The starting design is a 67-residue minibinder that lays its first helix and first strand against an iron transporter from Alphaproteobacteria, possibly just one domain of that protein. All structures and binding effects described here are computed, and none has been measured.

Target sequence: MPRLHLAAAAFASLALASAASAAEYPIGEPQEGGGLEIAAVYLQPIQMDHEGMMTPAAESDIHLEADIHALGGNPNGLAEGEWAPYLQIGYTLTKKGSDWTAEGKMMPMVANDGPHYGDNVKMDGPGEYHLELSIAPPDGMQFGRHTDPETGVAAWFDAFTKDYDFTFAGTGKKGGY

Starting binder sequence: MYTKEEMKELAKKQARQMVDGALYKIRKKHKGTKPVDRTRIFRFEYYDEDDNELWNFEIKVPYTQRV

The two are predicted to dock like this:
Amino acid sequence: MPRLHLAAAAFASLALASAASAAEYPIGEPQEGGGLEIAAVYLQPIQMDHEGMMTPAAESDIHLEADIHALGGNPNGLAEGEWAPYLQIGYTLTKKGSDWTAEGKMMPMVANDGPHYGDNVKMDGPGEYHLELSIAPPDGMQFGRHTDPETGVAAWFDAFTKDYDFTFAGTGKKGGY
Amino acid sequence: MYTKEEMKELAKKQARQMVDGALYKIRKKHKGTKPVDRTRIFRFEYYDEDDNELWNFEIKVPYTQRV
């Protein structure tokens, strides 16, 4: 059994958030910026091909995810709900009452529920945490934008940050807190 | 190291976050108008480094779902 065991015994509906292939733990509420919806979650650490590109699962407490999709009316040519590719995503985590911090960049990757930006993170045990996501537009060298009158889209947004507060009490992996 | 009481409070907050997140996902797919009161039950188990059980919490989270 994972160290954090989440079990459900619902009276009217047990299906609420039960038994997905991996439980996702929300980080605050989704926010909006740059024509995008920015949501953050964490789950148990994951394994990815290209080992060495990311902290190994065995040395991590969570897999941090940024789920970023276009809002309706997105001015950059993305359809509503479309995953926003080629973004430059960074994060900073801090813990209330501590000078602990962790930071890094999130890589694009794909899981059984679709593409996202993510990183494996070693947390500082249970507690109240703050997440700052930094969100920057694509590097134009790898993701061009049409600018002609017939097919062009608006210039990308300027880089911005979003801030989230959340409680971390574990993900049901090995090791105590 | 957190006390048992402190860990239980953290577990309650995390459980509330999980219910709120699940409700958000449901509302994106289906906008109901009829309120229904429900309870989700969570079990948090914590172990020491030798896999001995330290604590076992049953956390009941009441919520209202619009169906």
């Amino acid at each position: 059994m994972p160290r954090l065991h989440l079990a459900a015994a619902a009276f009217a509906s047990l299906a609420l958030a039960s038994a997905a292939s991996a439980a996702e733990y929300p980080i605050g509420e989704p926010q909006e910026g740059g024509g995008l919806e920015i949501a953050a979650v964490y789950l148990q650490p994951i394994q990815m091909d290209h080992e060495g590109m990311m902290t190994p699962a065995a040395e991590s407490d969570i897999h941090l995810e940024a789920d970023i999709h276009a809002l309706g009316g997105n001015p950059n040519g993305l359809a509503e709900g479309e995953w926003a590719p080629y973004l430059q995503i960074g994060y900073t985590l801090t813990k209330k009452g501590s000078d602990w911090t962790a930071e890094g960049k999130m890589m694009p990757m794909v899981a059984n529920d679709g593409p996202h930006y993510g990183d494996n993170v070693k947390m500082d045990g249970p507690g109240e945490y703050h997440l700052e996501l930094s969100i920057a537009p694509p590097d134009g060298m790898q993701f061009g934008r049409h600018t002609d009158p017939e097919t062009g889209v608006a210039a990308w947004f300027d880089a911005f940050t979003k801030d989230y507060d959340f409680t971390f009490a574990g993900t049901g992996k090995k090791g105590g807190y | 190291m957190y006390t048992k009481e402190e860990m239980k409070e953290l577990a309650k907050k995390q459980a509330r976050q999980m219910v709120d997140g699940a409700l958000y996902k449901i509302r994106k797919k289906h906008k109901g108008t009829k309120p229904v009161d429900r309870t989700r039950i969570f079990r948090f188990e914590y172990y020491d480094e030798d896999d001995n059980e330290l604590w076992n919490f049953e956390i009941k989270v009441p919520y209202t779902q619009r169906v």

The binder's Tyr2, in a loop, and Met7 and Leu10, on the helix, gather around target Pro126. Further along, binder Gln14 hydrogen-bonds to target Tyr42 and the backbone of Ala169 and Gly170, while Gln17 bonds to the backbone of target Thr167. Binder Met18 rests on target Tyr25, and Tyr24 meets target Pro30 and Glu37. The binder's Lys13, Lys25 and Lys28 form salt bridges with target Glu128, Glu24 and Glu37, respectively.

Binder strand residues Arg43 to Tyr46 run alongside target Ala7 to Leu4, and binder Asp51 pairs with target Arg3. Each mutant carries substitutions in the binder and is compared with the baseline, the best design so far.

The substitution p.Phe44Asp is expected to hurt badly. Phe44 lies against target Leu6, whereas the aspartate mutant cannot be placed on the target with confidence. A short, charged side chain probably suits this greasy neighbour poorly, and aspartate also tends to disfavor strands. Phe44 stays.

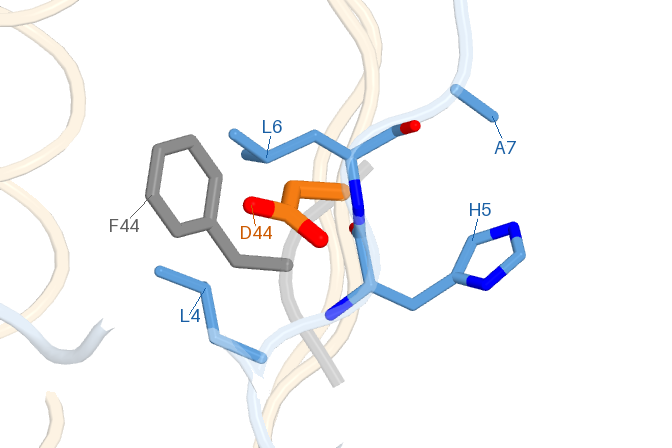
Close-up of p.Phe44Asp laid onto the earlier pose, with the old side chain gray, the new one orange and target Leu4 to Ala7 blue. Dashes in these pictures mark polar contacts in a single prediction; the text counts only contacts that most of the models share.

With p.Glu45Thr, the design is more likely to bind, by the model. Glu45 leans on target His5, while threonine only grazes Ala7. The pose shifts: binder Arg43 trades its backbone hydrogen bond with target Ala7 for contact with Phe11, and binder Phe44 and Asp51 lose their partners. These contacts do not explain the gain, though threonine's preference for strands may contribute. This mutant becomes the baseline.

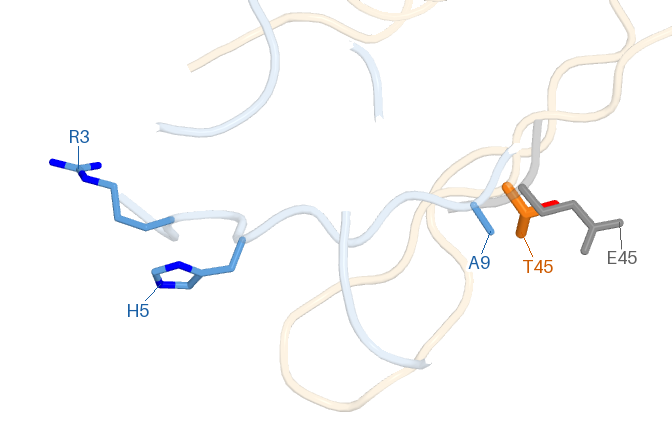
The p.Glu45Thr site beside target Arg3, His5 and Ala9.

Together, p.Lys13Glu and p.Phe44Met are expected to hurt. On the helix, Glu13 still touches target Thr167 but lacks the salt bridge to Glu128. On the strand, Met44 reaches target Leu6 in a shifted pose. Placing like charges together is a plausible cause, although neither substitution is tested alone. Both are dropped.

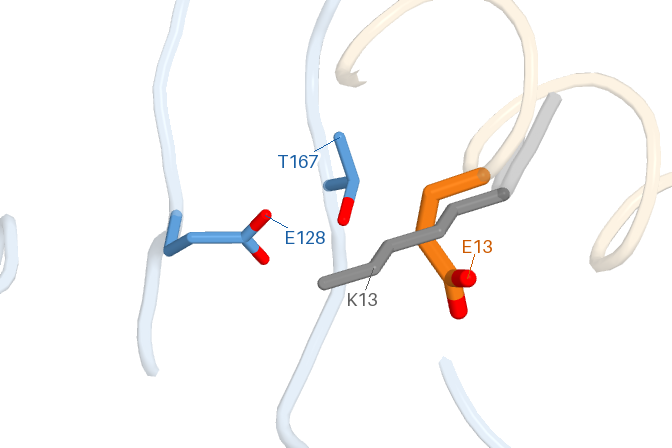
The p.Lys13Glu site with target Glu128 and Thr167.

Pairing p.Arg40Val with p.Tyr63Phe leaves predicted binding about the same. Both original residues touch target Leu16, from the first and second strands respectively. Val40 meets target Leu14 instead, Phe63 has no lasting partner, and binder Phe44 regains target Leu6. The hydrophobic contacts gained may offset those lost, and the baseline stands.

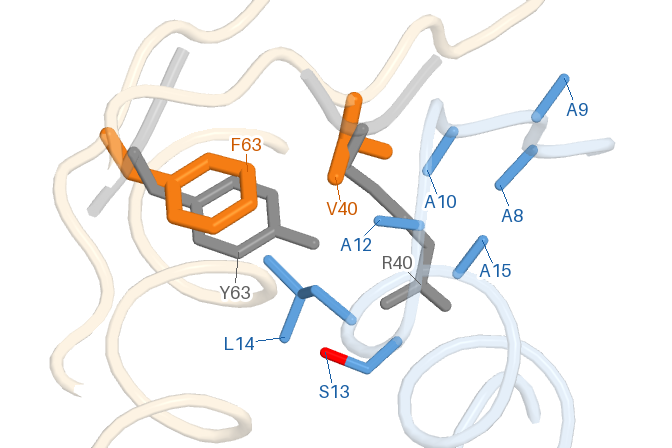
Substitutions p.Arg40Val and p.Tyr63Phe near target residues including Ala12, Ser13 and Leu14.

By the model, p.Gly21Ala makes binding much less likely. Gly21, on the helix, just brushes target Pro26, and alanine presses against it. Elsewhere, binder Gln14 loses its bond to target Ala169 and Arg43 leaves target Phe11, though Phe44 recovers target Leu6. The helix may pass so close to the proline that even a methyl group crowds it, so an added contact need not be a benefit. Glycine is retained.

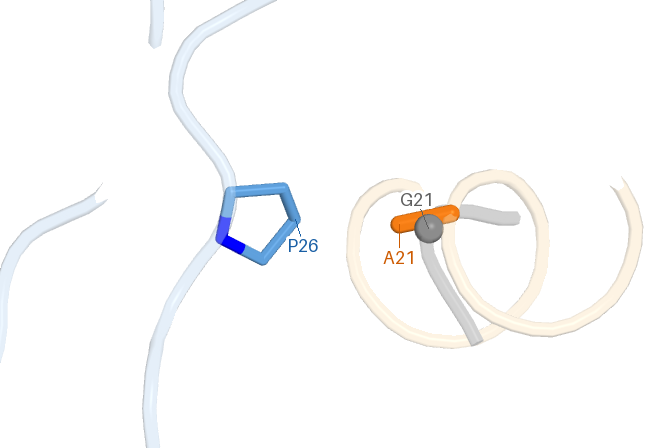
The p.Gly21Ala site facing target Pro26.

Little change in binding is expected from p.Arg43Tyr. The arginine lies on target Phe11, while tyrosine only skims Ala8 to Ala10. Binder Phe42 takes over the Phe11 contact, which may compensate. The substitution is not kept.

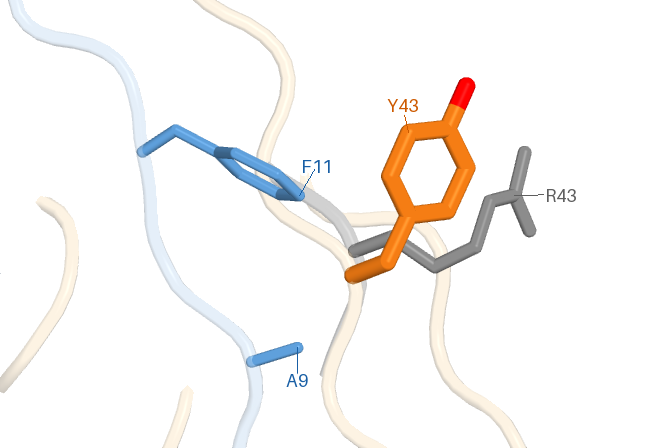
The p.Arg43Tyr site with target Ala9 and Phe11.

The mutant p.Arg38Lys is about as likely to bind as the baseline, by the model. Neither side chain holds a contact with the target, and the positive charge is preserved. Binder Arg40 picks up target Leu14 as Arg43 releases target Phe11. The baseline is unchanged.

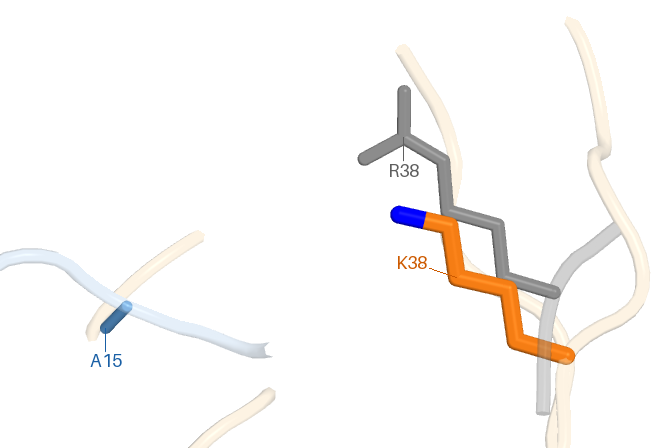
The p.Arg38Lys site near target Ala15.

The substitution p.Ile41Thr is expected neither to help nor to hurt. Isoleucine lightly touches target Phe11 to Ser13, and threonine is similarly peripheral at Ala9 and Phe11. Both branch at the beta carbon, a shape that suits strands and may explain the tolerance. Ile41 remains.

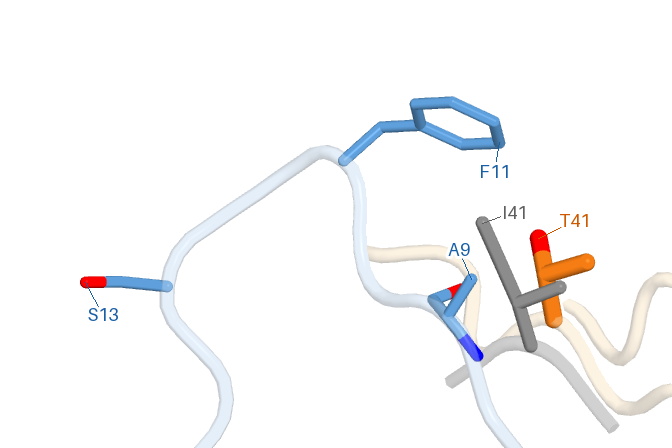
The p.Ile41Thr site alongside target Ala9, Phe11 and Ser13.

With p.Tyr63Leu, the model makes binding far less likely. Position 63 loses target Leu16, and in the shifted pose binder Asp51 meets target Lys174 while Arg43 leaves target Phe11. The earlier Phe63 mutant also loses Leu16 without a penalty, so that loss is an insufficient explanation. A flat ring here may instead support the binder's own structure. Leucine is rejected.

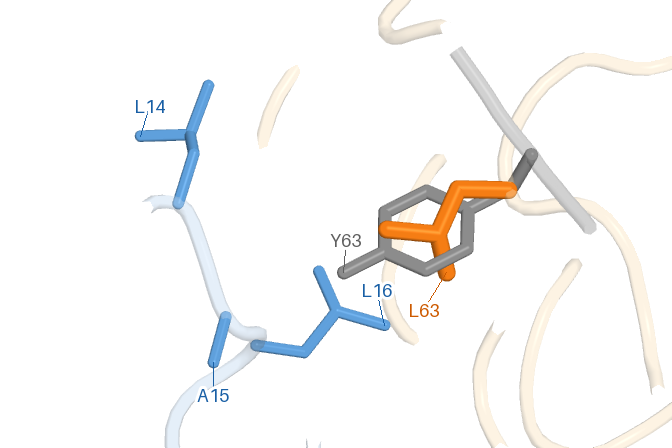
The p.Tyr63Leu site with target Leu14, Ala15 and Leu16.

Combining p.Lys25Phe and p.Phe42Asn is expected to hurt greatly. The helix gives up its salt bridge to target Glu24, the strand loses a faint contact with Phe11, and neither new residue finds a stable partner. The binder shifts, rearranging hydrogen bonds from Tyr2 and the helix. Either the lost charge pair or asparagine's poor fit to a strand could be responsible, and neither substitution is carried forward.

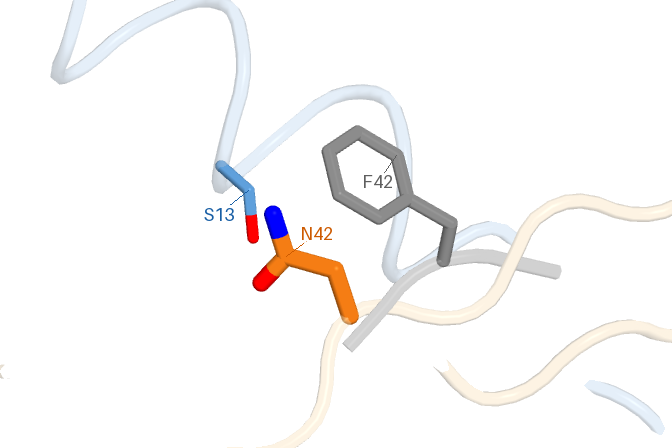
The p.Phe42Asn site near target Ser13, with the old binder laid onto the new pose.

On its own, p.Arg40Val makes no appreciable difference to predicted binding. Valine touches target Leu16 just as arginine does, suggesting that this contact needs only a hydrocarbon surface and no charge. The baseline keeps Arg40.

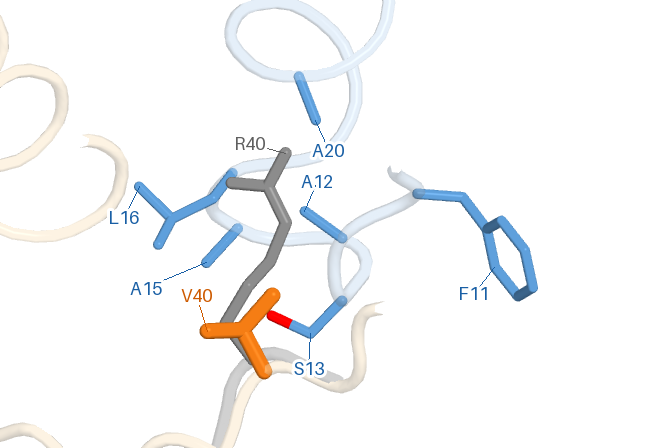
The p.Arg40Val site among target residues including Phe11, Ala15 and Leu16.

The p.Tyr46Lys mutant is less likely to bind, by the model. Tyr46, on the first strand, hydrogen-bonds to the backbone of target Ala169. Lysine lies against target Pro2 and Leu4 instead, and binder Gln14 also loses its bond to Ala169 as the pose moves. A flexible chain probably cannot replace a rigid ring that holds a hydroxyl in position. Tyr46 stays.

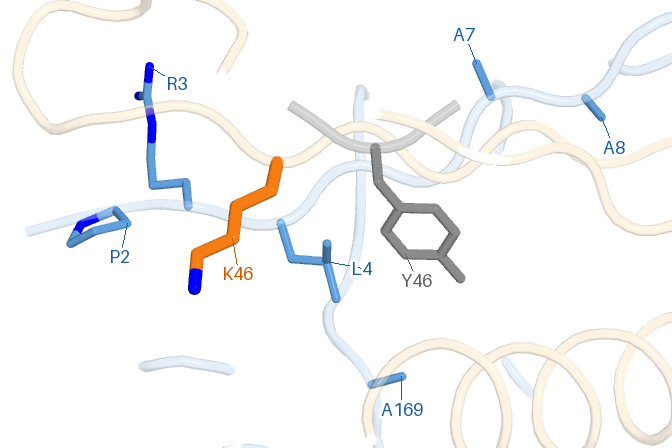
The p.Tyr46Lys site with target residues including Pro2, Leu4 and Ala169.

Together, p.Phe44Tyr and p.Tyr63His are expected to help greatly. Phe44 has no persistent contact in the baseline, but Tyr44 sits against target Leu4 and Leu6, while His63 gives up Leu16. In the shifted pose, binder Gln17 gains a hydrogen bond to target Thr167 and Met18 reaches target Pro26. Binder Gln14 and Tyr24 lose their bonds to target Ala169 and Glu37, and Arg43 leaves target Phe11, so these contacts appear dispensable. Seating a ring on the leucines is a plausible source of the gain, but the credit cannot be assigned to either substitution. Both join Thr45 in the new baseline.

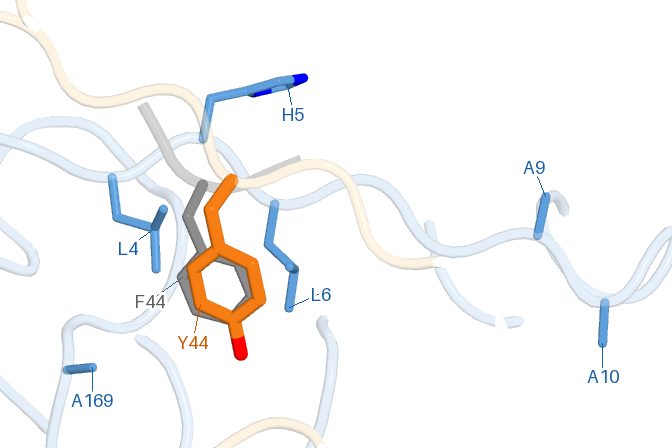
The p.Phe44Tyr site with target residues including Leu4, His5 and Leu6.

Binding becomes much less likely, by the model, with p.Gln14Asn and p.Met18Asn. Gln14 touches target Tyr25 and bonds to Tyr42 and the Gly170 backbone, whereas the shorter Asn14 bonds to Thr167 in a shifted pose. Met18 nestles among target Leu6, Tyr25 and Pro26, but Asn18 only grazes the latter two. Lost reach and lost hydrophobic surface may both matter. The pair is discarded.

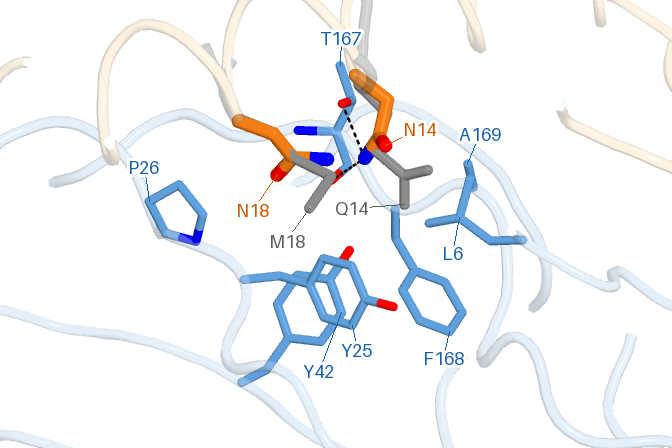
Substitutions p.Gln14Asn and p.Met18Asn with target residues including Tyr25, Pro26, Tyr42 and Thr167.

The substitution p.Ile41Met is expected to hurt. In this baseline, Ile41 pairs backbone to backbone with target Ala9. Met41 holds no lasting contact, and the pose moves, although binder Tyr24 regains its bond to target Glu37. Since threonine is tolerated here in the earlier baseline, beta branching may help keep the strand aligned. Isoleucine is kept.

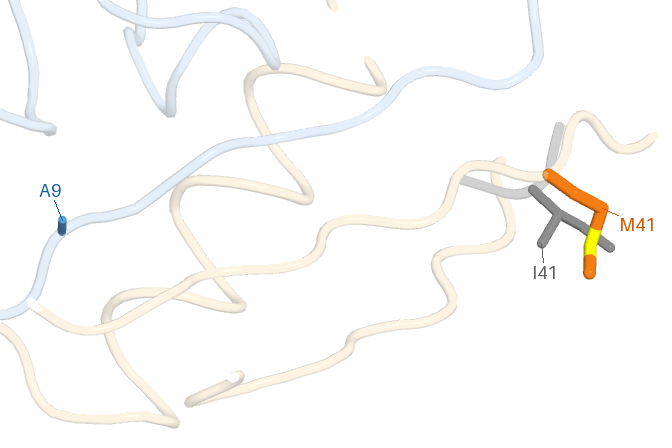
The p.Ile41Met site beside target Ala9.

A mutant carrying p.Arg43Met and p.Tyr47Gln is far less likely to bind, by the model. In the baseline, Arg43 and Tyr47 pair through their backbones with target Ala7 and Arg3, and Tyr47 also rests on target His5. The mutant has no reliable placement, so its contacts cannot be read. Side chains can influence backbone pairing indirectly, but which substitution does the damage is unknown. Neither is adopted.

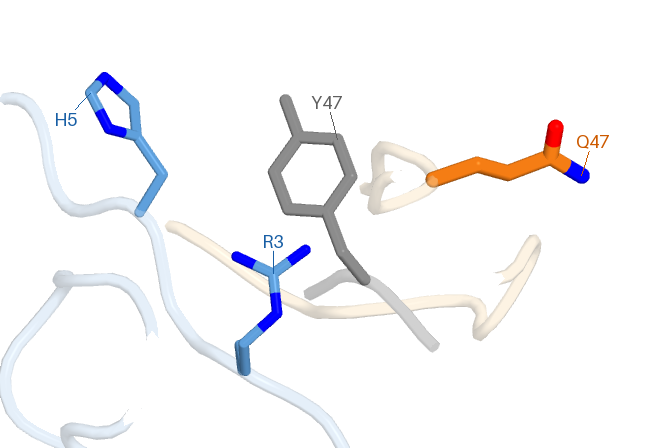
The p.Tyr47Gln site laid onto the earlier pose, with target Arg3 and His5.

The best design overall carries p.Phe44Tyr, p.Glu45Thr and p.Tyr63His. Its interface is confidently predicted, and by the model it is far more likely to bind than the starting design.

Final binder sequence: MYTKEEMKELAKKQARQMVDGALYKIRKKHKGTKPVDRTRIFRYTYYDEDDNELWNFEIKVPHTQRV

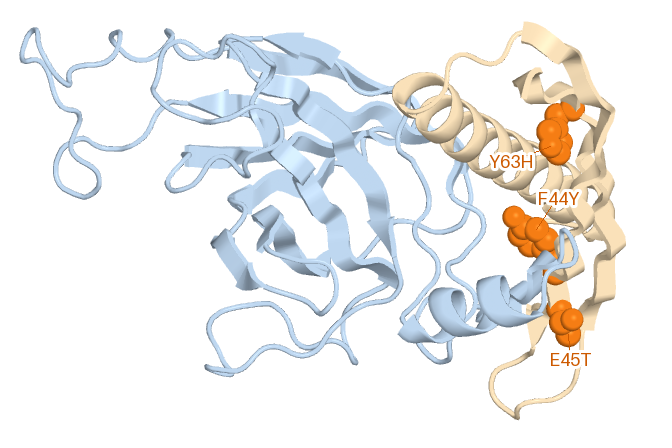
The whole final complex, with the target pale blue, the binder pale orange and side chains that differ from the start as orange spheres.

For this target, the predictions favor a binder strand whose positions 41, 43, 45 and 47 pair with the backbone of target Ala9, Ala7, His5 and Arg3. Beta-branched residues appear to suit 41 and 45. Aromatic side chains furnish the packing: binder Phe42 and Tyr44 on target Leu6, Tyr44 and Tyr46 on Leu4, and Tyr47 on His5, with Tyr46 also bonding to target Ala169.

On the binder helix, they favor hydrophobic residues around target Pro126, a positive charge at 13 facing target Glu128, long polar side chains at 14 and 17, methionine at 18 and glycine at 21. Binder positions 38 and 40 tolerate the substitutions tried, while 63 seems to prefer a ring. The predictions argue against aspartate at 44, lysine at 46, methionine at 41, leucine at 63 and added bulk at 21. With less certainty, because the substitutions come in pairs, they also discourage removing the lysines at 13 and 25, putting asparagine at 14, 18 or 42, and combining methionine at 43 with glutamine at 47.